# Tuning a helical minibinder against a Planctomycetaceae protein

A methionine in a glutamate- and aspartate-flanked loop is the most distinctive residue of this site, which also includes a largely nonpolar patch of β-strands. The target is a carboxypeptidase regulatory-like domain-containing protein from a Planctomycetaceae bacterium, and the binder was an 80-residue helical miniprotein. All structures and binding effects described here were computed and would need testing by experiment.

Target sequence: MRTLRFLSLTLLTLSLGGCGGGPNDSVTVAPVSGVVKLDGSPLPDAVITFYPEKGPTGIGMGDSSGAFIVKTNGQKGAPVGKCKVTVVAANQAGEVPEMDGNEAEYAKKTRLNAKYSSPETTDLIIDVTAEGNQNLQLDLDT

Starting binder: SAAEELAFYIFIQNNRPIFEEYLGDVPEELLGEDDESLDELVRILPPGIQDELRSYLREAPQYRRRFLRYIRRIRRRRRQ

Predicted structure:
């Protein structure tokens, strides 16, 4: 009876047609937003990146007031669960490296403590809940 | 914006193995700045990063040029 097996595959195929998320084993996301401060003052134009234990990263672009909203795979939200969080500040004096460049060199050109620039060194851990984490305040040190 | 440019850089760094694996041998004909060439190039990649990459490349011509320059450098390294 070949129809039983094809019926199961048909249901899988139907869910793939035109759906967002695609077949990339997408992670559950929840709304994440907040503000970044450095030594008590807003840190403008920062990039905040959420590294979950598995799956895609969430990236938030901070504005001139330090406010950010995270997106993952083009979708609003950060991966639910424990995330290591990095922060890298853009500045008027520093140029973004070439795409095959060394990000460690870029991190040295900002006032921000270099520990925040890598998921291997950061001490920022955010547990993203299923309801999300809005109005976060990331208090950073030089 | 400076934050967007930096976010694009970070996105690329986080996915370097994917770009090296999937785009390291693409023919030069796909490395055009026009929408059709870029769309074909992006379709080679795993689905999970296509939408995010596409959004950056459609934002500004300089992002297209920087990305294509990076892909050409990968291709040169492979031909070594």
């Amino acid at each position: 009876m070949r129809t039983l097996r094809f019926l199961s595959l048909t249901l899988l195929t139907l869910s793939l047609g035109g759906c967002g998320g695609g077949p990339n084993d997408s992670v559950t996301v929840a709304p994440v937003s907040g503000v970044v401060k450095l030594d008590g003052s807003p840190l403008p134009d920062a990039v905040i990146t959420f590294y979950p234990e598995k799956g895609p990263t969430g990236i938030g672009m901070g504005d001139s007031s330090g406010a950010f909203i995270v997106k993952t795979n083009g979708q609003k939200g950060a991966p639910v669960g424990k995330c290591k969080v990095t922060v890298v500040a853009a500045n008027q004096a520093g140029e973004v490296p070439e795409m095959d460049g060394n990000e460690a060199e870029y991190a040295k050109k900002t006032r921000l403590n270099a520990k925040y620039s890598s998921p291997e060194t950061t001490d920022l851990i955010i547990d993203v809940t299923a309801e999300g984490n809005q109005n976060l305040q990331l208090d950073l040190d030089t | 914006s400076a934050a967007e440019e930096l976010a694009f850089y970070i996105f690329i760094q986080n996915n370097r193995p994917i770009f090296e694996e999937y785009l390291g041998d693409v023919p030069e004909e796909l490395l055009g700045e026009d929408d059709e060439s870029l769309d074909e190039l992006v379709r080679i990649l795993p689905p999970g990063i296509q939408d995010e990459l596409r959004s950056y490349l459609r934002e500004a011509p300089q992002y297209r040029r920087r990305f294509l320059r990076y892909i050409r450098r990968i291709r040169r390294r492979r031909r070594q």

In the starting model, the binder's first helix lay across target Val47, Met61 and Val88. Its first and fourth helices gathered around target Met99, with arginines pairing with the neighboring Glu98 and Asp100. Each round mutated the binder and compared the result with the working design, the best one up to that point.

## 1. E5L+N14H

With E5L+N14H, predicted binding was much weaker, and the starting binder remained the working design. Both sites lay in the first helix, where Glu5 had rested on target Val96 and Asn14 had packed against and hydrogen-bonded to target Tyr51. Histidine may have been unable to reproduce the smaller amide's geometry, but no reliable complex emerged to test that idea.

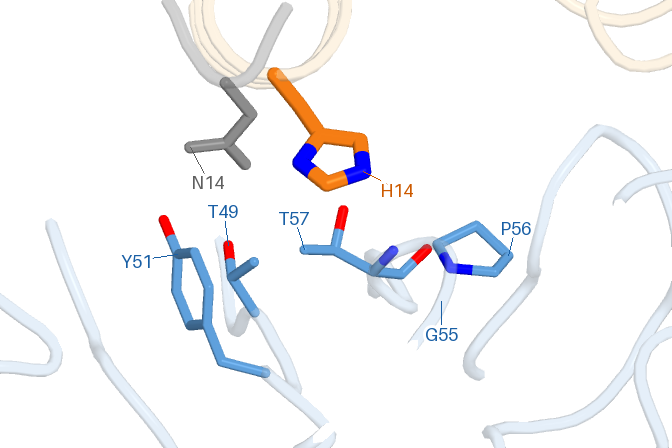
N14H near target Thr49, Tyr51 and Pro56, with the old side chain gray, the new one orange and target residues blue. Each close-up shows one of several predicted models, with close polar atoms joined by dashes; the discussion ignores those that don't recur across predictions.

## 2. E4D+L6F+P47L+R77L

E4D+L6F+P47L+R77L scored far below the working design and was discarded. Binder Leu6 had fitted among target Val47, Val88 and Tyr106, where a rigid ring might be crowded. The mutations also shortened Glu4, which touched target Met61, and removed the charge that paired Arg77 with target Asp100. Binder Pro47, in a loop, had no stable contact. The variant's placement was too uncertain to single out a cause.

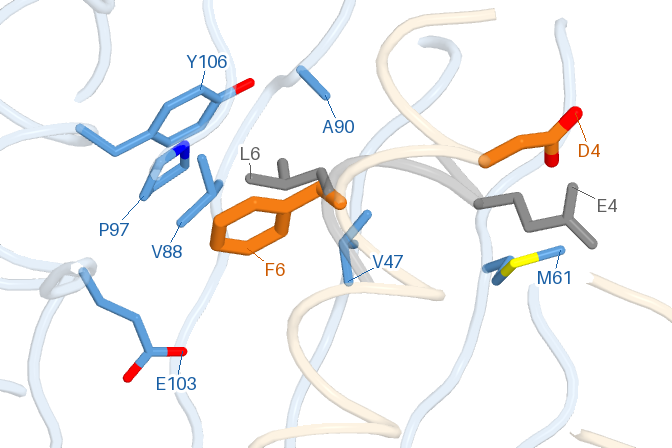
L6F and E4D beside target Val47, Met61, Val88 and Tyr106.

## 3. A2K+I12Y

The calculation disfavored A2K+I12Y, and the pair was dropped. In the first helix, Lys2 packed against target Ala90, which alanine had only grazed, while Tyr12 touched target Met99 as isoleucine had. Binder Arg66, however, lost its hydrogen bond to the backbone of target Pro97. The bulkier tyrosine may have disturbed the fit around the methionine loop.

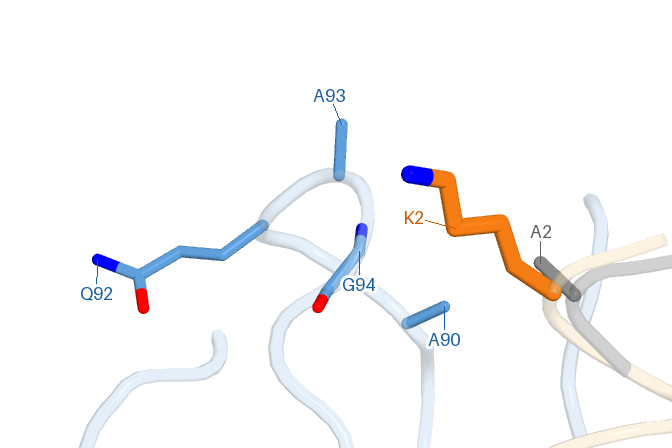
A2K beside target Ala90, Gln92 and Ala93.

## 4. L6I+P47W

L6I+P47W was inferior by the score and was not kept. Binder Ile6 retained leucine's partners and added target Ala90, while Trp47, like the proline before it, found no lasting contact. Binder Tyr9 lost its hydrogen bond to the backbone of target Glu103. Isoleucine branches close to the backbone and suits helices less well than leucine, which may have offset its wider contact.

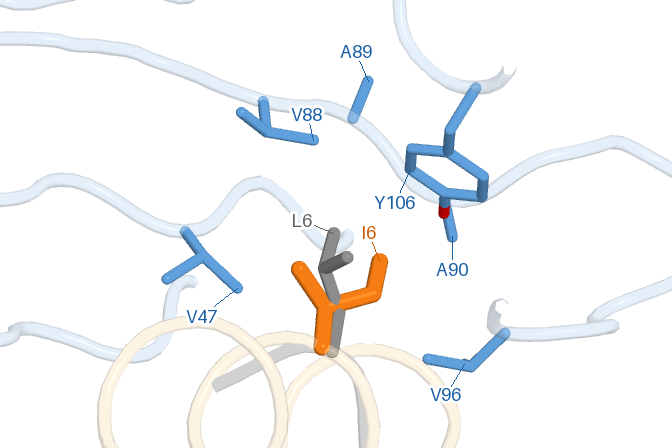
L6I among target Val47, Val88, Ala90 and Tyr106.

## 5. A3K+R66Y

A3K+R66Y fell far below the working design in the calculation and was set aside. Binder Ala3 had touched target Asp45, so lysine offered a plausible charge pair, yet the variant could not be placed with confidence. In the fourth helix, Arg66 had packed on target Met99 and bonded to the Pro97 backbone, a reach that tyrosine might not match.

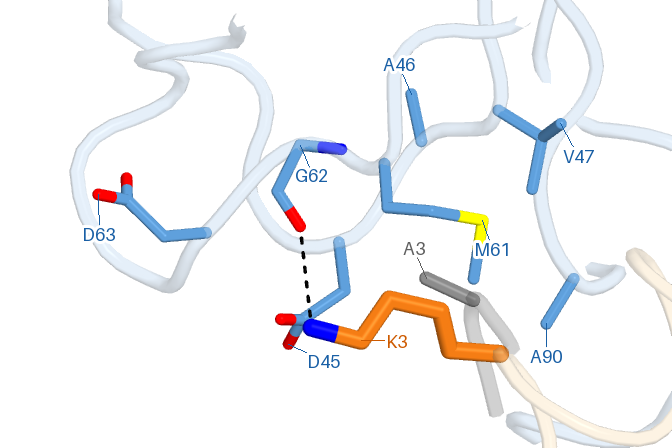
A3K near target Asp45, Ala46 and Met61.

## 6. F8V+R16N

After F8V+R16N, predicted binding was weaker, so the working design stood. Binder Phe8 had covered target Met99, and Arg16 had bonded to that residue's backbone while touching Asp100. Neither replacement held a contact, probably because both were too short to reach from the first helix. Binder Tyr9 again lost its bond to target Glu103.

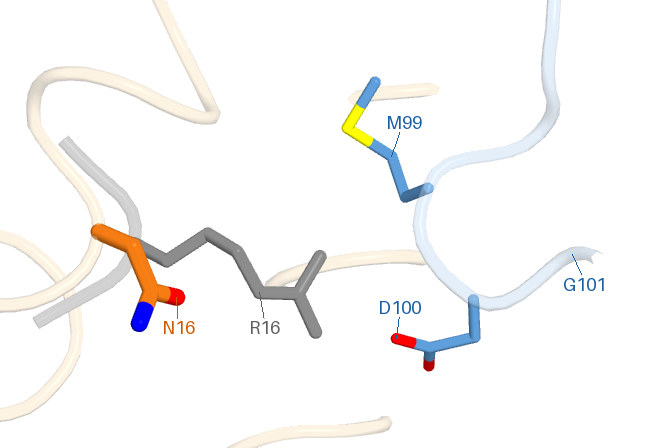
R16N opposite target Met99, Asp100 and Gly101.

## 7. A3L+R16P

A3L+R16P was strongly disfavored by the calculation and went no further. Binder Leu3 extended alanine's contact with target Asp45 to Ala46 and Met61, but Pro16 abandoned the methionine loop. Along the same helix, Glu4, Tyr9 and Ile10 lost interactions with target Met61, Glu103 and Val88, respectively. Proline lacks the backbone NH that a helix needs, so distortion was a plausible cause.

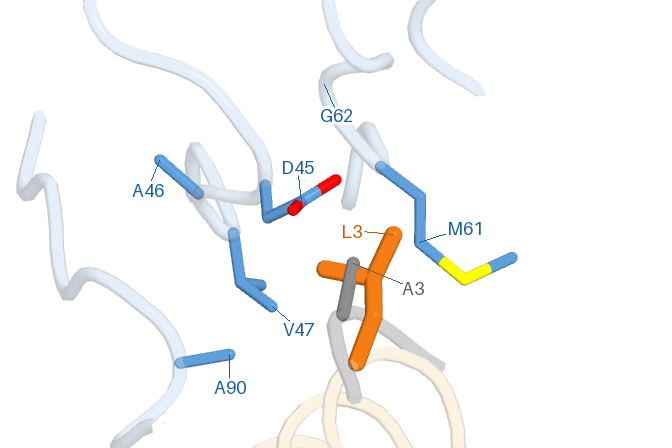
A3L beside target Asp45, Ala46 and Met61.

## 8. A3V+Y9R

With A3V+Y9R, predicted binding was stronger, and the variant became the working design. Binder Val3 reached target Asp45, Ala46 and Met61 with a compact nonpolar side chain. Arg9 kept tyrosine's packing on target Pro97 and Met99, bonded to the backbones of Glu98 and Gly101, and formed a salt bridge with Glu103. A flexible, positive side chain appeared to suit this acidic stretch, although binder Arg69 lost its salt bridge to target Glu98. Either mutation could have supplied the gain.

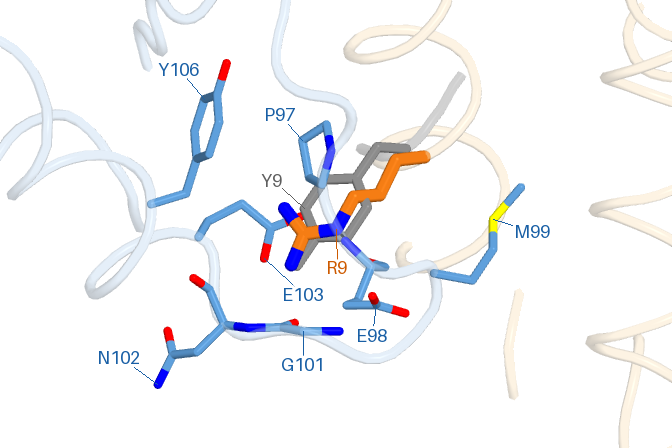
Y9R alongside target Pro97, Glu98, Met99, Gly101 and Glu103.

## 9. G24A+G48E

G24A+G48E scored above the working design and was carried forward. Both mutations replaced loop glycines. Ala24 stayed clear of the target, whereas Glu48 turned a glancing approach into packing on target Pro56 and a bond from its own backbone to target Asn73. The backbones of binder Pro47 and Asp51 also bonded to that asparagine. Less flexible loops may have helped seat this additional patch.

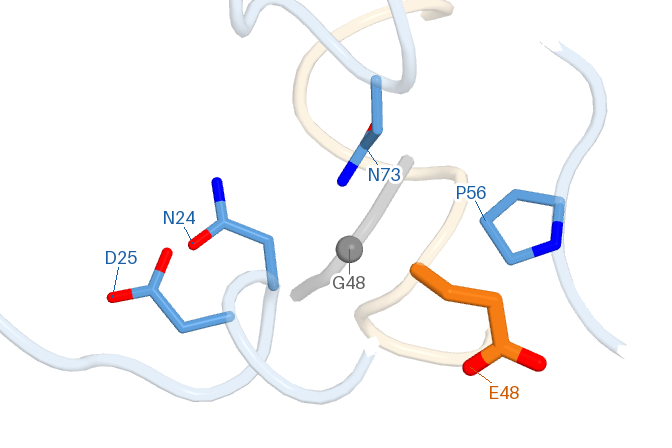
G48E near target Asn24, Pro56 and Asn73.

## 10. V3H+D51S

V3H+D51S was markedly inferior by the score and was discarded. Binder Val3 had nestled against target Asp45 and Met61, where a larger, polar ring might fit poorly. In the third helix, Asp51 had packed on target Asn73 and bonded to it through the backbone, something serine could in principle also do. No dependable complex was obtained, leaving the cause unresolved.

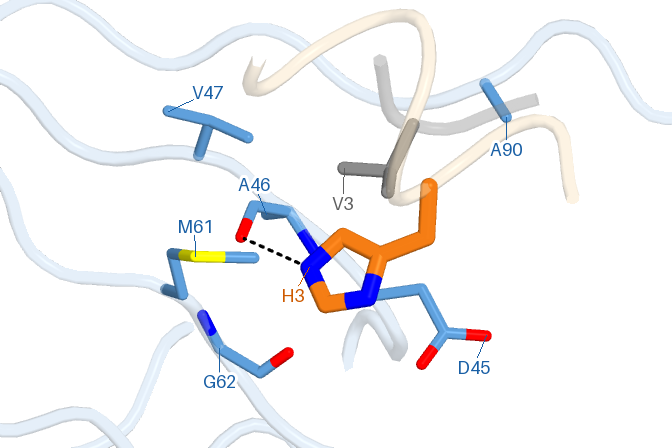
V3H near target Asp45, Ala46 and Met61.

## 11. A7I+P47N+E48F+R66I

For A7I+P47N+E48F+R66I, predicted binding was far weaker, and none of the mutations was kept. Binder Ile7 retained alanine's contacts with target Val47 and Met61 and added target Phe6, but the binder shifted position. Its residues 47, 48 and 51 all released target Asn73, and Ile66 no longer reached target Met99. New contacts, including a salt bridge from binder Arg9 to target Glu98, evidently did not compensate. Extra bulk at position 7 or the altered loop could have driven the shift.

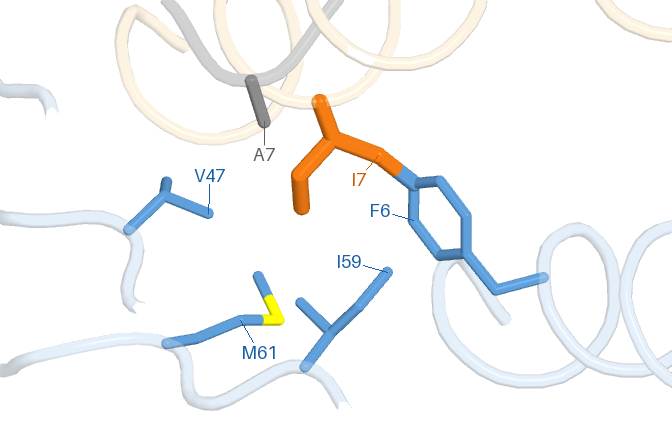
A7I among target Phe6, Val47, Ile59 and Met61.

## 12. D51G+E52T+S55D+Y56F

The calculation favored D51G+E52T+S55D+Y56F, which became the working design. All these mutations lay in the third helix. Gly51 gave up aspartate's packing on target Asn73 but kept the backbone bond. Thr52 bonded to the asparagine's backbone, whereas glutamate had used its own backbone and packed against it. Asp55 formed a salt bridge with target Lys71 where serine had been idle, and Phe56, like tyrosine, made no stable contact.

Elsewhere, the backbone of binder Gln50 engaged target Asn73, and binder Phe11 met target Ile59. Smaller side chains may have let the helix settle closer, although no mutation was tested alone.

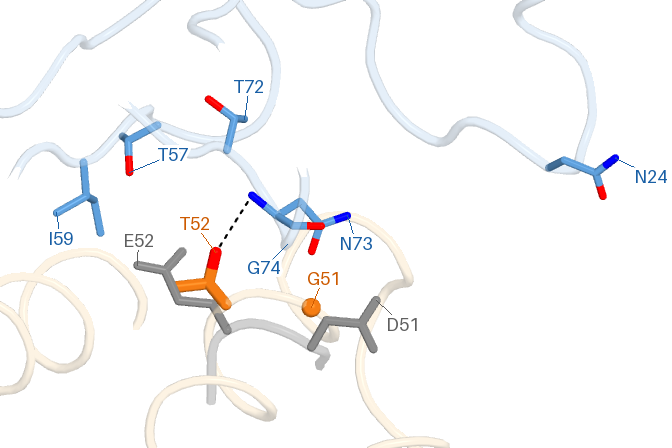
E52T and D51G near target Thr72, Asn73 and Gly74.

## 13. V3A+R9Y+E48G+T52E

V3A+R9Y+E48G+T52E, which restored starting residues, scored below the working design and was dropped. Binder Ala3 lost target Ala46 and Met61, Gly48 lost target Pro56, and Glu52 bonded to target Asn73 only through its own backbone. Tyr9 packed broadly on the methionine loop but lacked the bond that Arg9 now made to the target Met99 backbone. Binder Gln13 gained such a bond, while Phe11 left target Ile59. Several small packing losses may have added up.

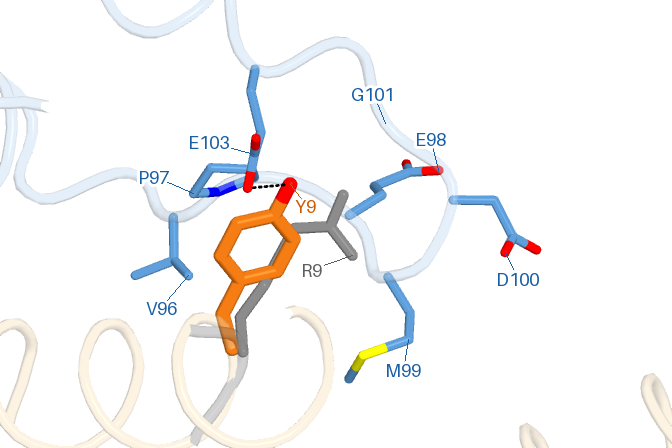
R9Y beside target Pro97, Glu98, Met99 and Glu103.

## 14. A7L+R9M+R16V+R73K

A7L+R9M+R16V+R73K left predicted binding much weaker and was not adopted. Methionine and valine could not replace the side-chain hydrogen bonds from binder Arg9 and Arg16 to the target Met99 backbone. Leu7 added bulk where alanine had faced target Val47 and Met61, while Lys73 preserved the charge that had paired with target Asp100. Without a trustworthy complex, these effects remained conjectural.

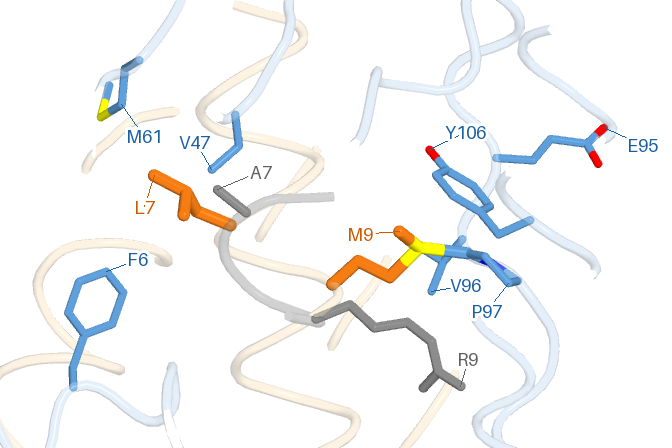
R9M and A7L near target Val47, Met61, Val96 and Pro97.

## 15. Y22L+Y70F

Y22L+Y70F scored about level with the working design, which was retained. Binder position 22 made no lasting contact with either side chain. In the fourth helix, Phe70 packed on target Met99 as tyrosine had, suggesting that the hydroxyl was dispensable. Binder Arg9 gained contact with target Gly101, and Val3 lost target Ala46.

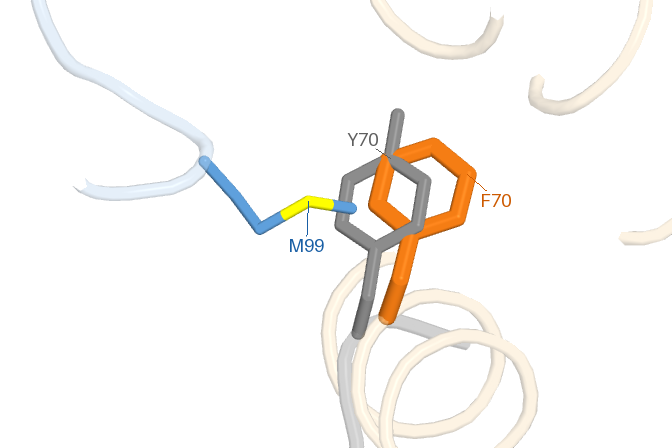
Y70F next to target Met99.

## 16. R9Y+G51D

With R9Y+G51D, predicted binding was essentially unchanged, and the working design stayed in place. Binder Tyr9 traded arginine's hydrogen bond for added packing on target Val96 and Tyr106, while binder Gln13 and Arg66 gained bonds to the methionine loop's backbone. Asp51 regained packing on target Asn73, but the salt bridge from binder Asp55 to target Lys71 disappeared. Unless opposing effects cancelled, neither Arg9 nor Gly51 was essential, which hinted that the loss in round 13 came from the other reversions.

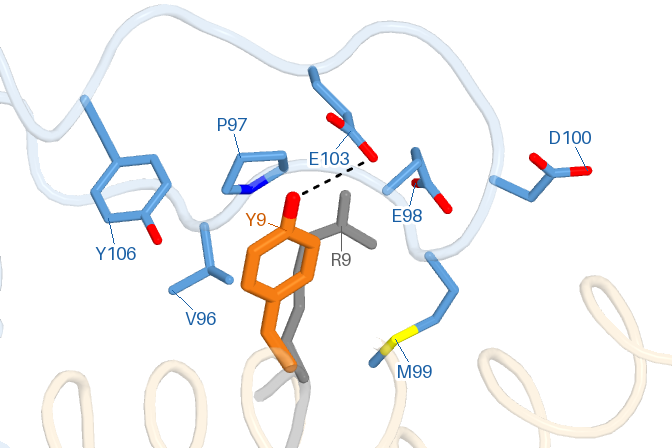
R9Y beside target Val96, Pro97, Met99 and Tyr106.

## What the target wants from a binder

The best design came from round 12 and carried A3V+Y9R+G24A+G48E+D51G+E52T+S55D+Y56F. It scored far above the start and had a confidently modelled interface.

Final binder: SAVEELAFRIFIQNNRPIFEEYLADVPEELLGEDDESLDELVRILPPEIQGTLRDFLREAPQYRRRFLRYIRRIRRRRRQ

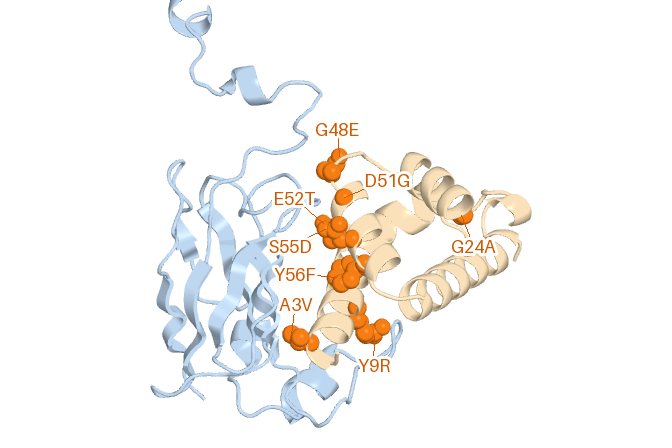
The final complex, with the target pale blue, the binder pale orange and side chains that differ from the start as orange spheres.

Because mutations always came in groups, preferences at single positions remain inferences. Against target Val47, Met61 and Val88, the predictions favored a closely fitting nonpolar face on the first helix: compact Val3, small Ala7, and aliphatic Leu6 and Ile10. Nearby, binder Phe11 covered target Ile59, and the amide of Asn14 bonded to target Tyr51.

Around target Met99, they favored nonpolar cover from binder Ile12 and an aromatic ring at position 70, together with Arg16 bonding to the loop backbone and Arg73 pairing with target Asp100. Position 9 accommodated either arginine or tyrosine. At target Asn73, the favored arrangement was a run of backbone hydrogen bonds from binder positions 47, 48, 50 and 51, supported by a small polar Thr52, with Glu48 resting on target Pro56 and acidic Asp55 facing target Lys71.

The predictions argued against variants that enlarged binder Ala7, put lysine or histidine at position 3, or replaced Leu6, Arg16 or Pro47, including the one that placed proline within the first helix. Added contact at one residue was no guarantee of stronger predicted binding when interactions were lost elsewhere.